A nanobody against a putative cellobiose-specific PTS IIA component

The starting design was a 122-residue nanobody that sat against a mostly helical surface of its target, a putative cellobiose-specific IIA component of a phosphotransferase system (PTS) from Bacillota. All structures here were computed, and every effect on binding is a prediction drawn from them, not a measurement.

Target sequence: MDEKTVEQSMQLILHSGTGRSAVIEAIQVLAQDHDIEKARKSIEAAGQEIGKAHDIQTAMMSAECDGQPVEKSILLIHAQDHFMTSLAVRDMAKLMVDLYEDLKKG

Starting nanobody: QVQLVESGGALVQPGGSLRLSCAASGFTSGLTYMRWYRQAPGKEREWVAGILIIGGSTSYEDSVEGRFTISRDDARNTVYLQMNSLKPEDTAVYYCTKFVEDFETFKVSDYWGQGTQVTVSS

Predicted complex (target, then binder):
């Protein structure tokens, strides 16, 4: 397995997983303190962490499109799953905060 | 709580060798990736080397490949960085880091040590 692909995969997992965990925590805290603005700020900060993973993914995609593909492996596939699920969780958390706000008005 | 303790930093002459140690409070059953980073004065931290505990795959930053070797002793929960052919540009505080992804929950954790100083100077 290519040494650079291992490091890139682990960086994808780190940034994606760190961001996803922070998003989940923001919702858990919202359920306890009911502070909508704090939850939105926390999700935005977590999104910046996921953005670091997005930059890595973009660089790998660009390199492949330029004829320099990375070595494919289960580790890389696992890292892609971390990245994509982090985006999904972030997007769902934003909707959950919006729903919570609407329910609080009701 | 996971603790990482680096040791072995010293002053050495150019061309010399040094071995750093990183004692961890345990390797978990998760996907564990141990790394060395370094930070020279006035510069950003940079990745140096990594070892994936499952399978033992190693990886290196280009400027240290062939000169540095990362290795492990699972019985002592310790990772080593053997540094040979040291250059003044290797002068930095060296940090050991432990990245873990839990196999069941997929939660990730990243732990950093306090650092050990390596100085390469005449």
């Amino acid at each position: 397995m290519d040494e650079k692909t291992v490091e890139q995969s682990m960086q994808l997992i780190l940034h994606s997983g760190t961001g996803r965990s922070a998003v989940i925590e923001a919702i858990q805290v919202l359920a306890q303190d009911h502070d909508i603005e704090k939850a939105r700020k926390s999700i935005e900060a977590a999104g910046q962490e996921i953005g670091k993973a997005h930059d890595i993914q973009t660089a790998m995609m660009s390199a492949e499109c330029d004829g320099q593909p990375v070595e494919k492996s289960i580790l890389l596939i696992h890292a892609q799953d971390h990245f994509m699920t982090s985006l999904a969780v972030r997007d769902m958390a934003k909707l959950m905060v919006d729903l919570y706000e609407d329910l609080k008005k009701g | 709580q996971v603790q990482l303790v680096e040791s072995g930093g010293a002053l050495v002459q150019p061309g010399g060798s040094l071995r750093l140690s990183c004692a961890a409070s345990g390797f978990t059953s998760g996907l564990t990736y141990m790394r060395w980073y370094r930070q020279a004065p006035g510069k950003e931290r940079e990745w140096v080397a990594g070892i994936l505990i499952i399978g033992g795959s190693t990886s290196y930053e280009d400027s240290v490949e062939g000169r540095f070797t990362i290795s492990r002793d699972d019985a002592r929960n310790t990772v080593y960085l053997q540094m040979n052919s040291l250059k003044p540009e290797d002068t930095a505080v060296y940090y050991c880091t432990k990245f873990v992804e839990d196999f069941e929950t997929f939660k990730v954790s990243d732990y950093w040590g306090q650092g050990t100083q390596v100085t390469v100077s005449s």

Residues are numbered sequentially along each chain, without an antibody numbering scheme. The nanobody's CDR2 and nearby framework lay by the target's N-terminus, around Glu3 and Lys4. CDR1 and other framework residues met the adjoining target helix at Val6, Glu7, Met10 and Gln11. CDR3 followed that helix to Gly17 and reached across to the target's His78 and His82.

1. The first design carried Phe106→Trp + Asp110→Ile, both in CDR3. Phe106 had rested on target His78, and Asp110 on target Leu14. This was a poorer predicted binder than the start and was set aside. The model could not place it reliably, so there were no new contacts to show whether the larger ring or the lost charge mattered.

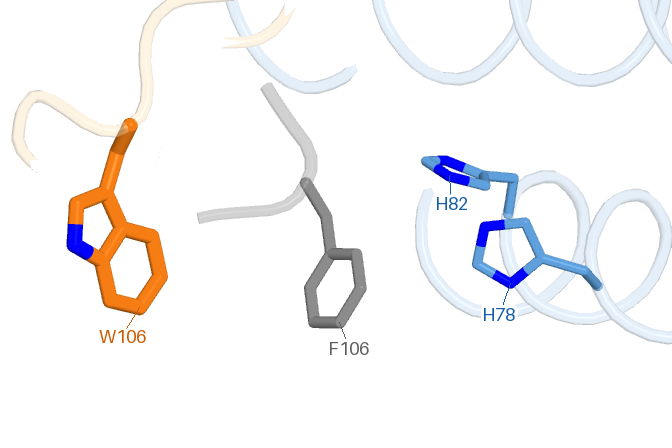
Phe106→Trp is overlaid on the earlier design's pose near target His78 and His82, with the old side chain gray, the new one orange and target residues blue. Here and below, any dashes link polar atoms that lie close in one sampled model; the discussion ignores those that don't recur across predictions.

2. Next came Glu101→Ser + Phe106→Tyr. Glu101, in CDR3, had lain against target His78 and His82 and hydrogen-bonded to both, while Phe106 touched His78. Predicted binding was weaker, and no dependable pose emerged. Serine may have been too short to reach the histidines, though its effect could not be separated from the tyrosine's.

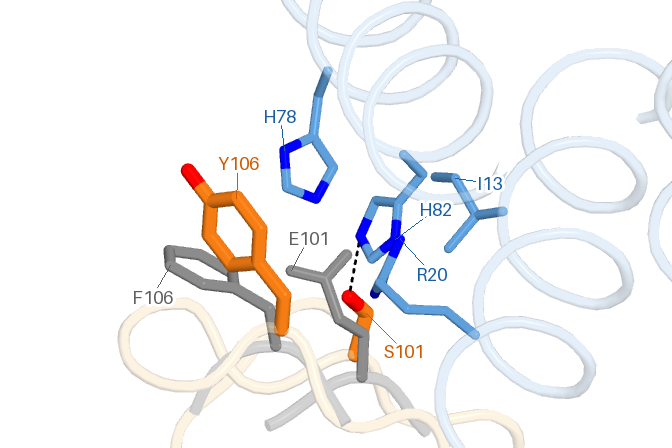
Glu101→Ser + Phe106→Tyr is shown with target Arg20, His78 and His82.

3. Tyr33→His + Glu101→Tyr changed the same histidine partner along with a CDR1 tyrosine, which had covered target Val6 and Met10 and hydrogen-bonded to Glu7. By the model, this design was less likely to bind. Its placement was uncertain. Both replacements altered hydrogen-bonding side chains, and either could have been responsible.

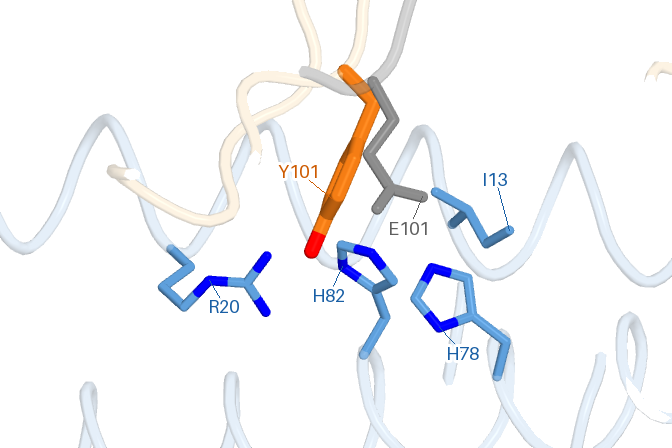
Glu101→Tyr is overlaid on the earlier design's pose beside target His78 and His82.

4. In Ser59→Arg + Val108→Glu, the CDR2 serine had touched target Glu3, and the CDR3 valine had sat over target Gly17. Predicted binding weakened, leaving the start as the best design so far. There was no trustworthy pose to inspect. A carboxylate may have been costly to bury against the helix, or arginine may have fitted poorly near target Lys4.

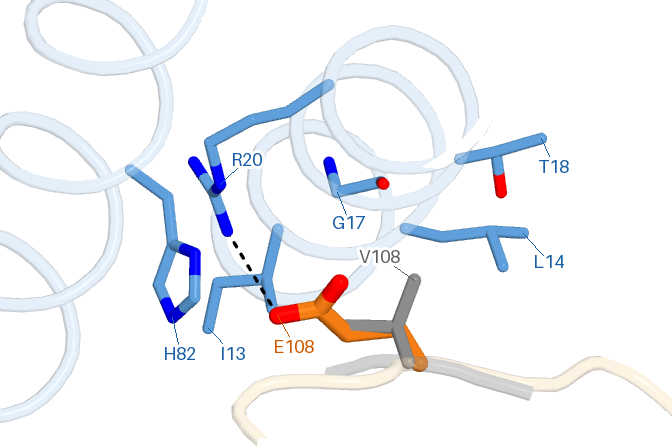
Val108→Glu appears with target Ile13, Leu14, Gly17 and Thr18.

5. Ser59→Glu + Asp110→Glu replaced the residues that met target Glu3 and Leu14, respectively. This was a better predicted binder, and it became the best design so far, with both replacements carried forward. Glu59 lay against target Lys4 and Val6 and hydrogen-bonded to the backbone of Thr5, Val6 and Glu7, while Glu110 kept the Leu14 contact. Elsewhere, binder Arg35 gained a salt bridge to target Glu7, binder Trp47 met target Lys4, and binder Glu65 no longer sat near the like charge of target Glu3. The first turn of a helix exposes backbone NH groups that suit a carboxylate, so capping by Glu59 was a plausible reason, although neither replacement was tested alone.

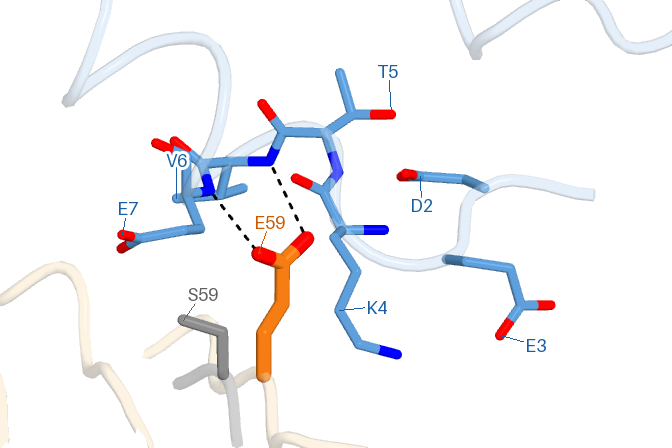
Ser59→Glu is shown with the target segment from Asp2 to Glu7.

6. Leu31→Val + Tyr33→Met altered CDR1. Leu31 had touched target Met10, and Tyr33 had leaned on Val6, Glu7 and Met10 while hydrogen-bonding to Glu7. Against the best design so far, predicted binding was far weaker, and the model found no convincing pose. Losing the tyrosine's ring and hydroxyl was a likely cost, to which the shorter valine may have added.

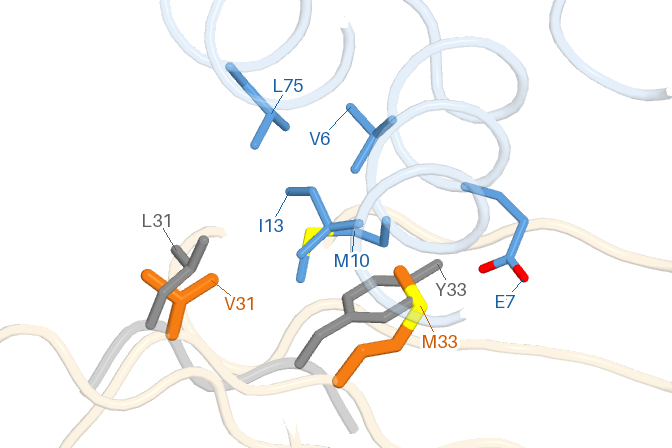
Leu31→Val + Tyr33→Met appears beside target Val6, Glu7 and Met10.

7. Arg35→Tyr + Glu101→Leu replaced the arginine that paired with target Glu7 and the glutamate that bonded to target His78 and His82. The result was a much poorer predicted binder, with no settled placement. Leucine's side chain cannot form hydrogen bonds, which offered one explanation, but the new ring at position 35 could also have interfered.

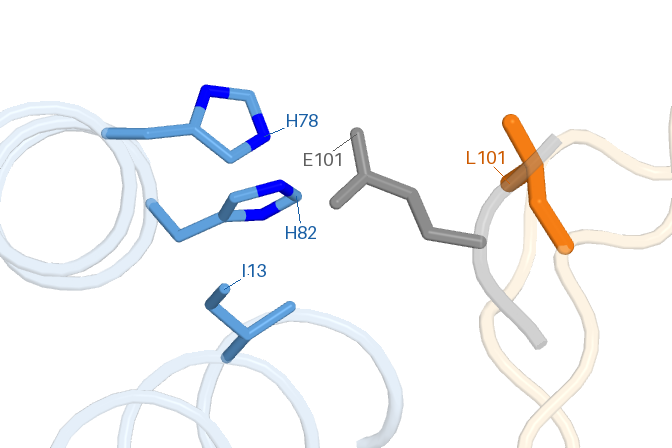
Glu101→Leu is overlaid on the earlier design's pose with target Ile13, His78 and His82.

8. Lys107→Pro changed a CDR3 residue that had made no consistent contact with the target. The model made this design less likely to bind. Pro107 only grazed target Ser21, and its neighbor Phe106 left target His78 and made a backbone hydrogen bond to Arg20. Proline restricts the backbone, so it probably reshaped the loop around it.

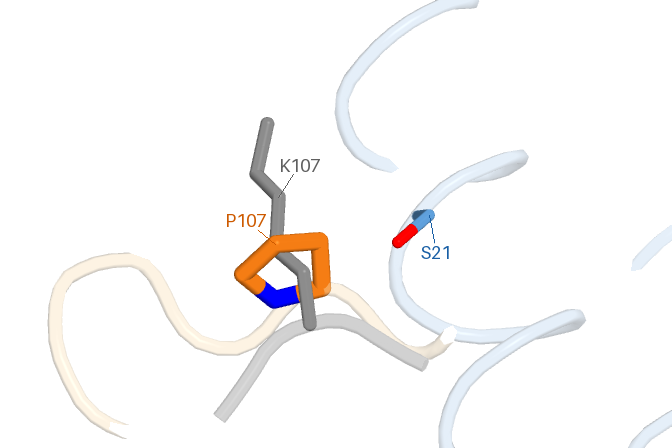
Lys107→Pro is shown with target Ser21.

9. Phe103→Leu involved another CDR3 residue without a regular partner on the target. Predicted binding was about the same, and the replacement was not kept. Leu103 merely brushed target His78, suggesting that neither side chain contributed much to the interface.

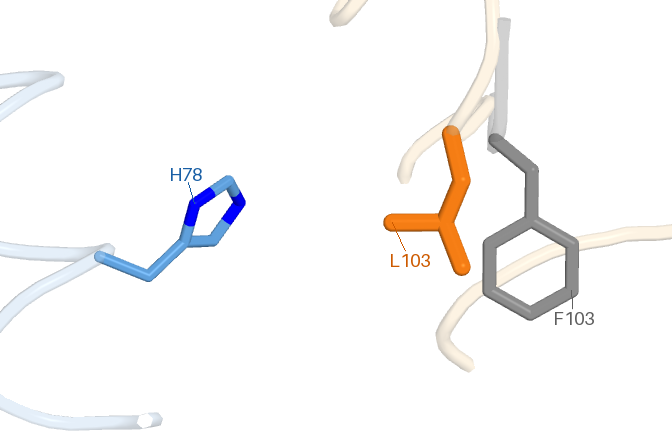
Phe103→Leu is drawn beside target His78.

10. Arg35→Gln put a neutral amide in place of the arginine that lay against target Glu7 and formed a salt bridge with it. The design was about as likely to bind, by the model, and Arg35 stayed. Gln35 made only glancing contact with target Glu7 and Gln11, and binder Tyr33 and Trp47 lost their hydrogen bonds to Glu7. The contacts did not explain why these losses cost so little.

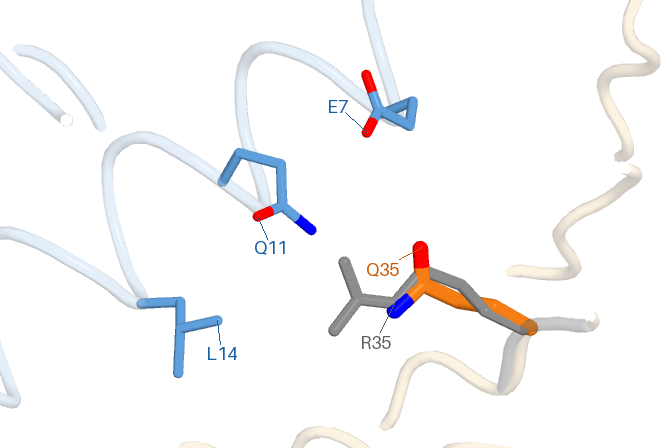
Arg35→Gln appears with target Glu7, Gln11 and Leu14.

11. Glu101→Asp kept the charge but removed one methylene from the side chain that hydrogen-bonded to target His78 and His82. Predicted binding was far weaker, and the complex could not be modeled with confidence. This replacement isolated position 101, where a negative charge alone was evidently insufficient. The carboxylate probably needed glutamate's reach, a reading that also fitted the paired designs with serine, tyrosine and leucine.

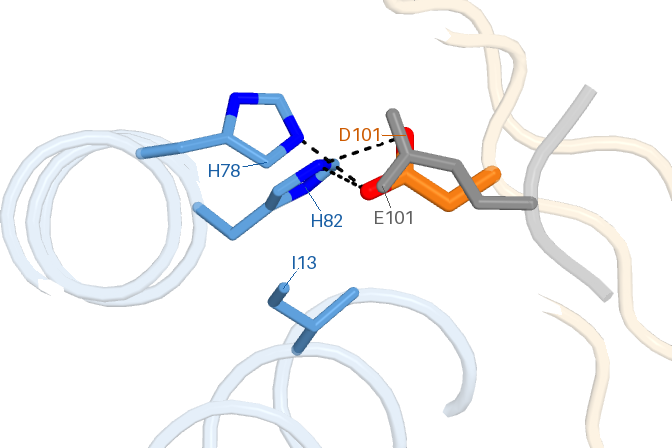
Glu101→Asp is shown with target Ile13, His78 and His82.

12. With Phe106→His + Val108→Phe, the changes fell on the ring that touched target His78 and the valine over target Gly17. This design was much less likely to bind, by the model, and its pose was unresolved. Glycine leaves a shallow hollow on a helix, which may have accommodated valine but not a phenyl ring. An effect of His106 could not be excluded.

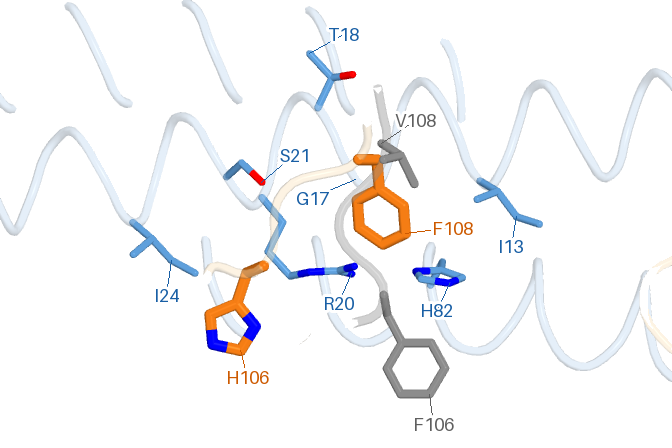
Phe106→His + Val108→Phe appears with target Ile13, Gly17, Arg20 and His82.

13. Tyr33→Phe removed just the hydroxyl from the residue that covered target Val6, Glu7 and Met10 and hydrogen-bonded to Glu7. A far poorer predicted binder resulted, without a reliable pose. The lost hydrogen bond was the obvious suspect, yet design 10 had lost it at little cost. The hydroxyl may therefore also have mattered for fit or for keeping the surroundings of target Glu7 polar.

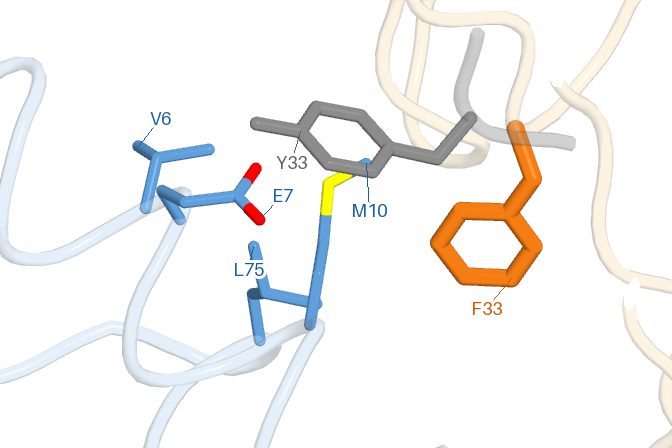
Tyr33→Phe is drawn with target Val6, Glu7, Met10 and Leu75.

14. Tyr33→Leu put a branched aliphatic side chain where the tyrosine had met target Val6, Glu7 and Met10. Predicted binding was again much weaker, and no clear placement emerged. Together with phenylalanine and methionine, leucine suggested that hydrophobic character alone did not satisfy this site.

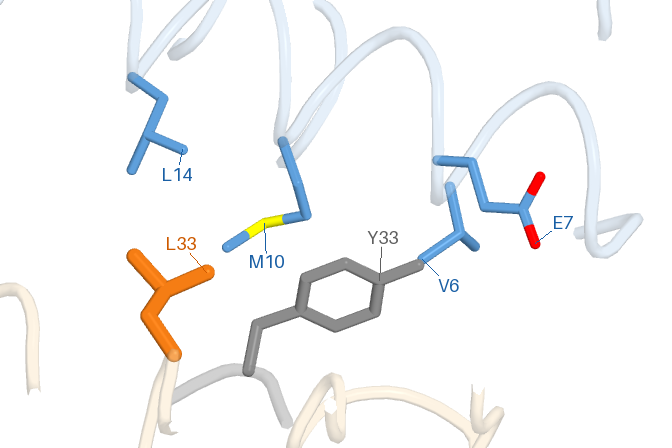
Tyr33→Leu is shown with target Val6, Glu7, Met10 and Leu14.

15. Phe106→Gly removed the side chain that had rested on target His78. Predicted binding hardly changed, and the best design so far stood. The Gly106 backbone hydrogen-bonded to target Arg20, and binder Leu31 picked up a contact with target Leu75. Either the ring had contributed little, or these new contacts made up for it.

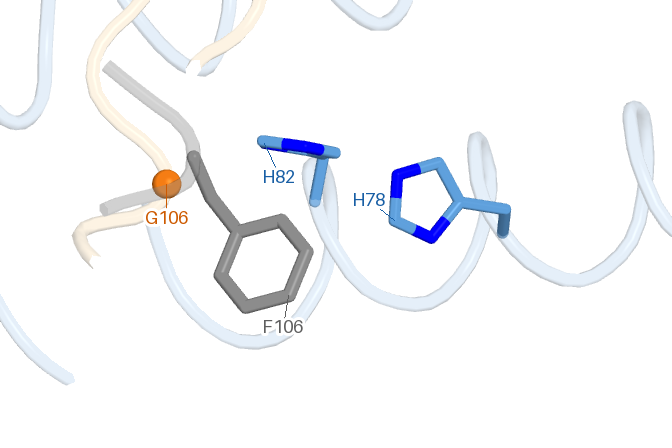
Phe106→Gly appears beside target His78 and His82.

16. Phe99→Ile changed a CDR3 residue that had spanned target Met10, Ile13 and Leu14. Predicted binding was far stronger, and this became the best design so far. Ile99 kept the Met10 and Leu14 contacts, while binder Val108 now reached target Ile13. The salt bridge from binder Arg35 to target Glu7 disappeared, again suggesting that it was dispensable. The smaller, branched side chain probably let CDR3 settle more snugly on this hydrophobic stretch of helix.

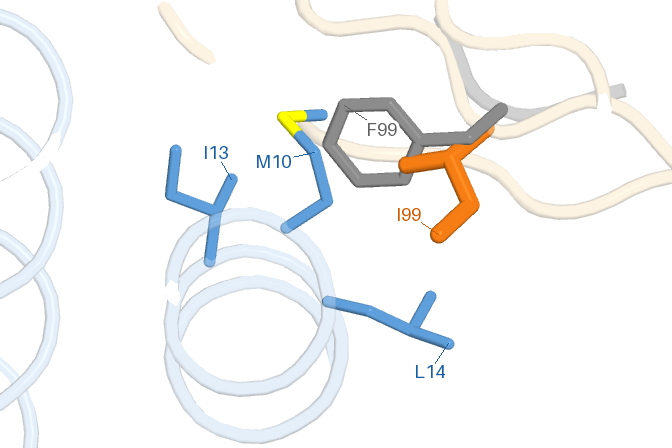
Phe99→Ile is shown with target Met10, Ile13 and Leu14.

17. Phe106→Ser, made in the design carrying Ile99, exchanged the ring on target His78 for a small polar side chain. Predicted binding was essentially unchanged, so Phe106 was retained. Like glycine, serine made a backbone hydrogen bond to target Arg20, which suggested that the loop could trade one contact for the other.

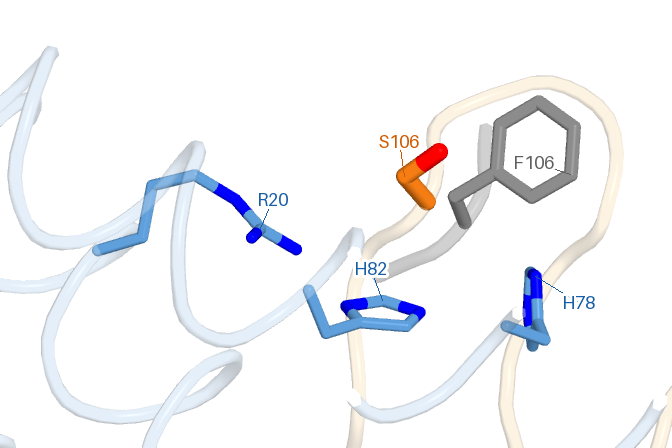
Phe106→Ser is drawn with target Arg20, His78 and His82.

The best design overall was design 16, which carried Ser59→Glu + Phe99→Ile + Asp110→Glu. It was a far better predicted binder than the start, and its interface was modeled with confidence.

Final nanobody: QVQLVESGGALVQPGGSLRLSCAASGFTSGLTYMRWYRQAPGKEREWVAGILIIGGSTEYEDSVEGRFTISRDDARNTVYLQMNSLKPEDTAVYYCTKIVEDFETFKVSEYWGQGTQVTVSS

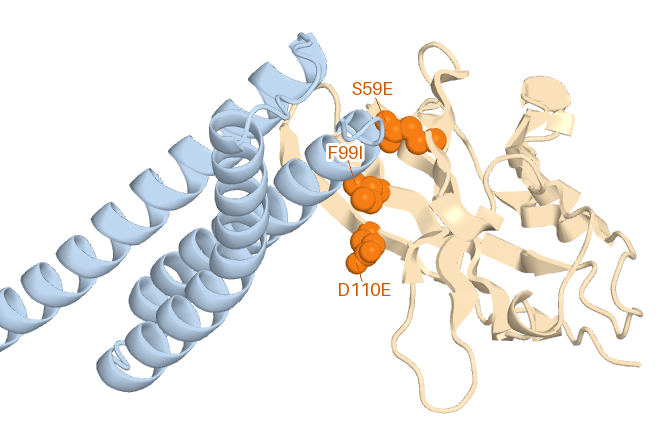
The whole final complex is shown with the target pale blue, the binder pale orange and the side chains that differ from the start as orange spheres.

Against this target, the predictions favored compact hydrophobic side chains along the first helix. Binder Ile99 suited target Met10 and Leu14 much better than phenylalanine did, with binder Val108 covering Ile13, Leu14 and Gly17. They also favored a full-length glutamate at binder position 101, facing target His78 and His82, and a tyrosine with its hydroxyl at position 33, over target Val6, Glu7 and Met10.

Glutamates at binder positions 59 and 110 were favored as a pair, the first meeting the backbone at the start of the target helix and the second resting on Leu14. In the final model, framework Tyr37 hydrogen-bonded to target Gln11 and Trp47 to target Glu7, while Asp62 and the backbone of Tyr60 held target Lys4. None of those framework residues was varied.

The model tolerated glutamine at binder position 35, leucine at 103, and glycine or serine at 106. It argued against shortening Glu101, replacing Tyr33 with a purely hydrophobic residue, or putting proline at 107. Bulk or negative charge at 108 also looked unfavorable, though that evidence came only from paired replacements.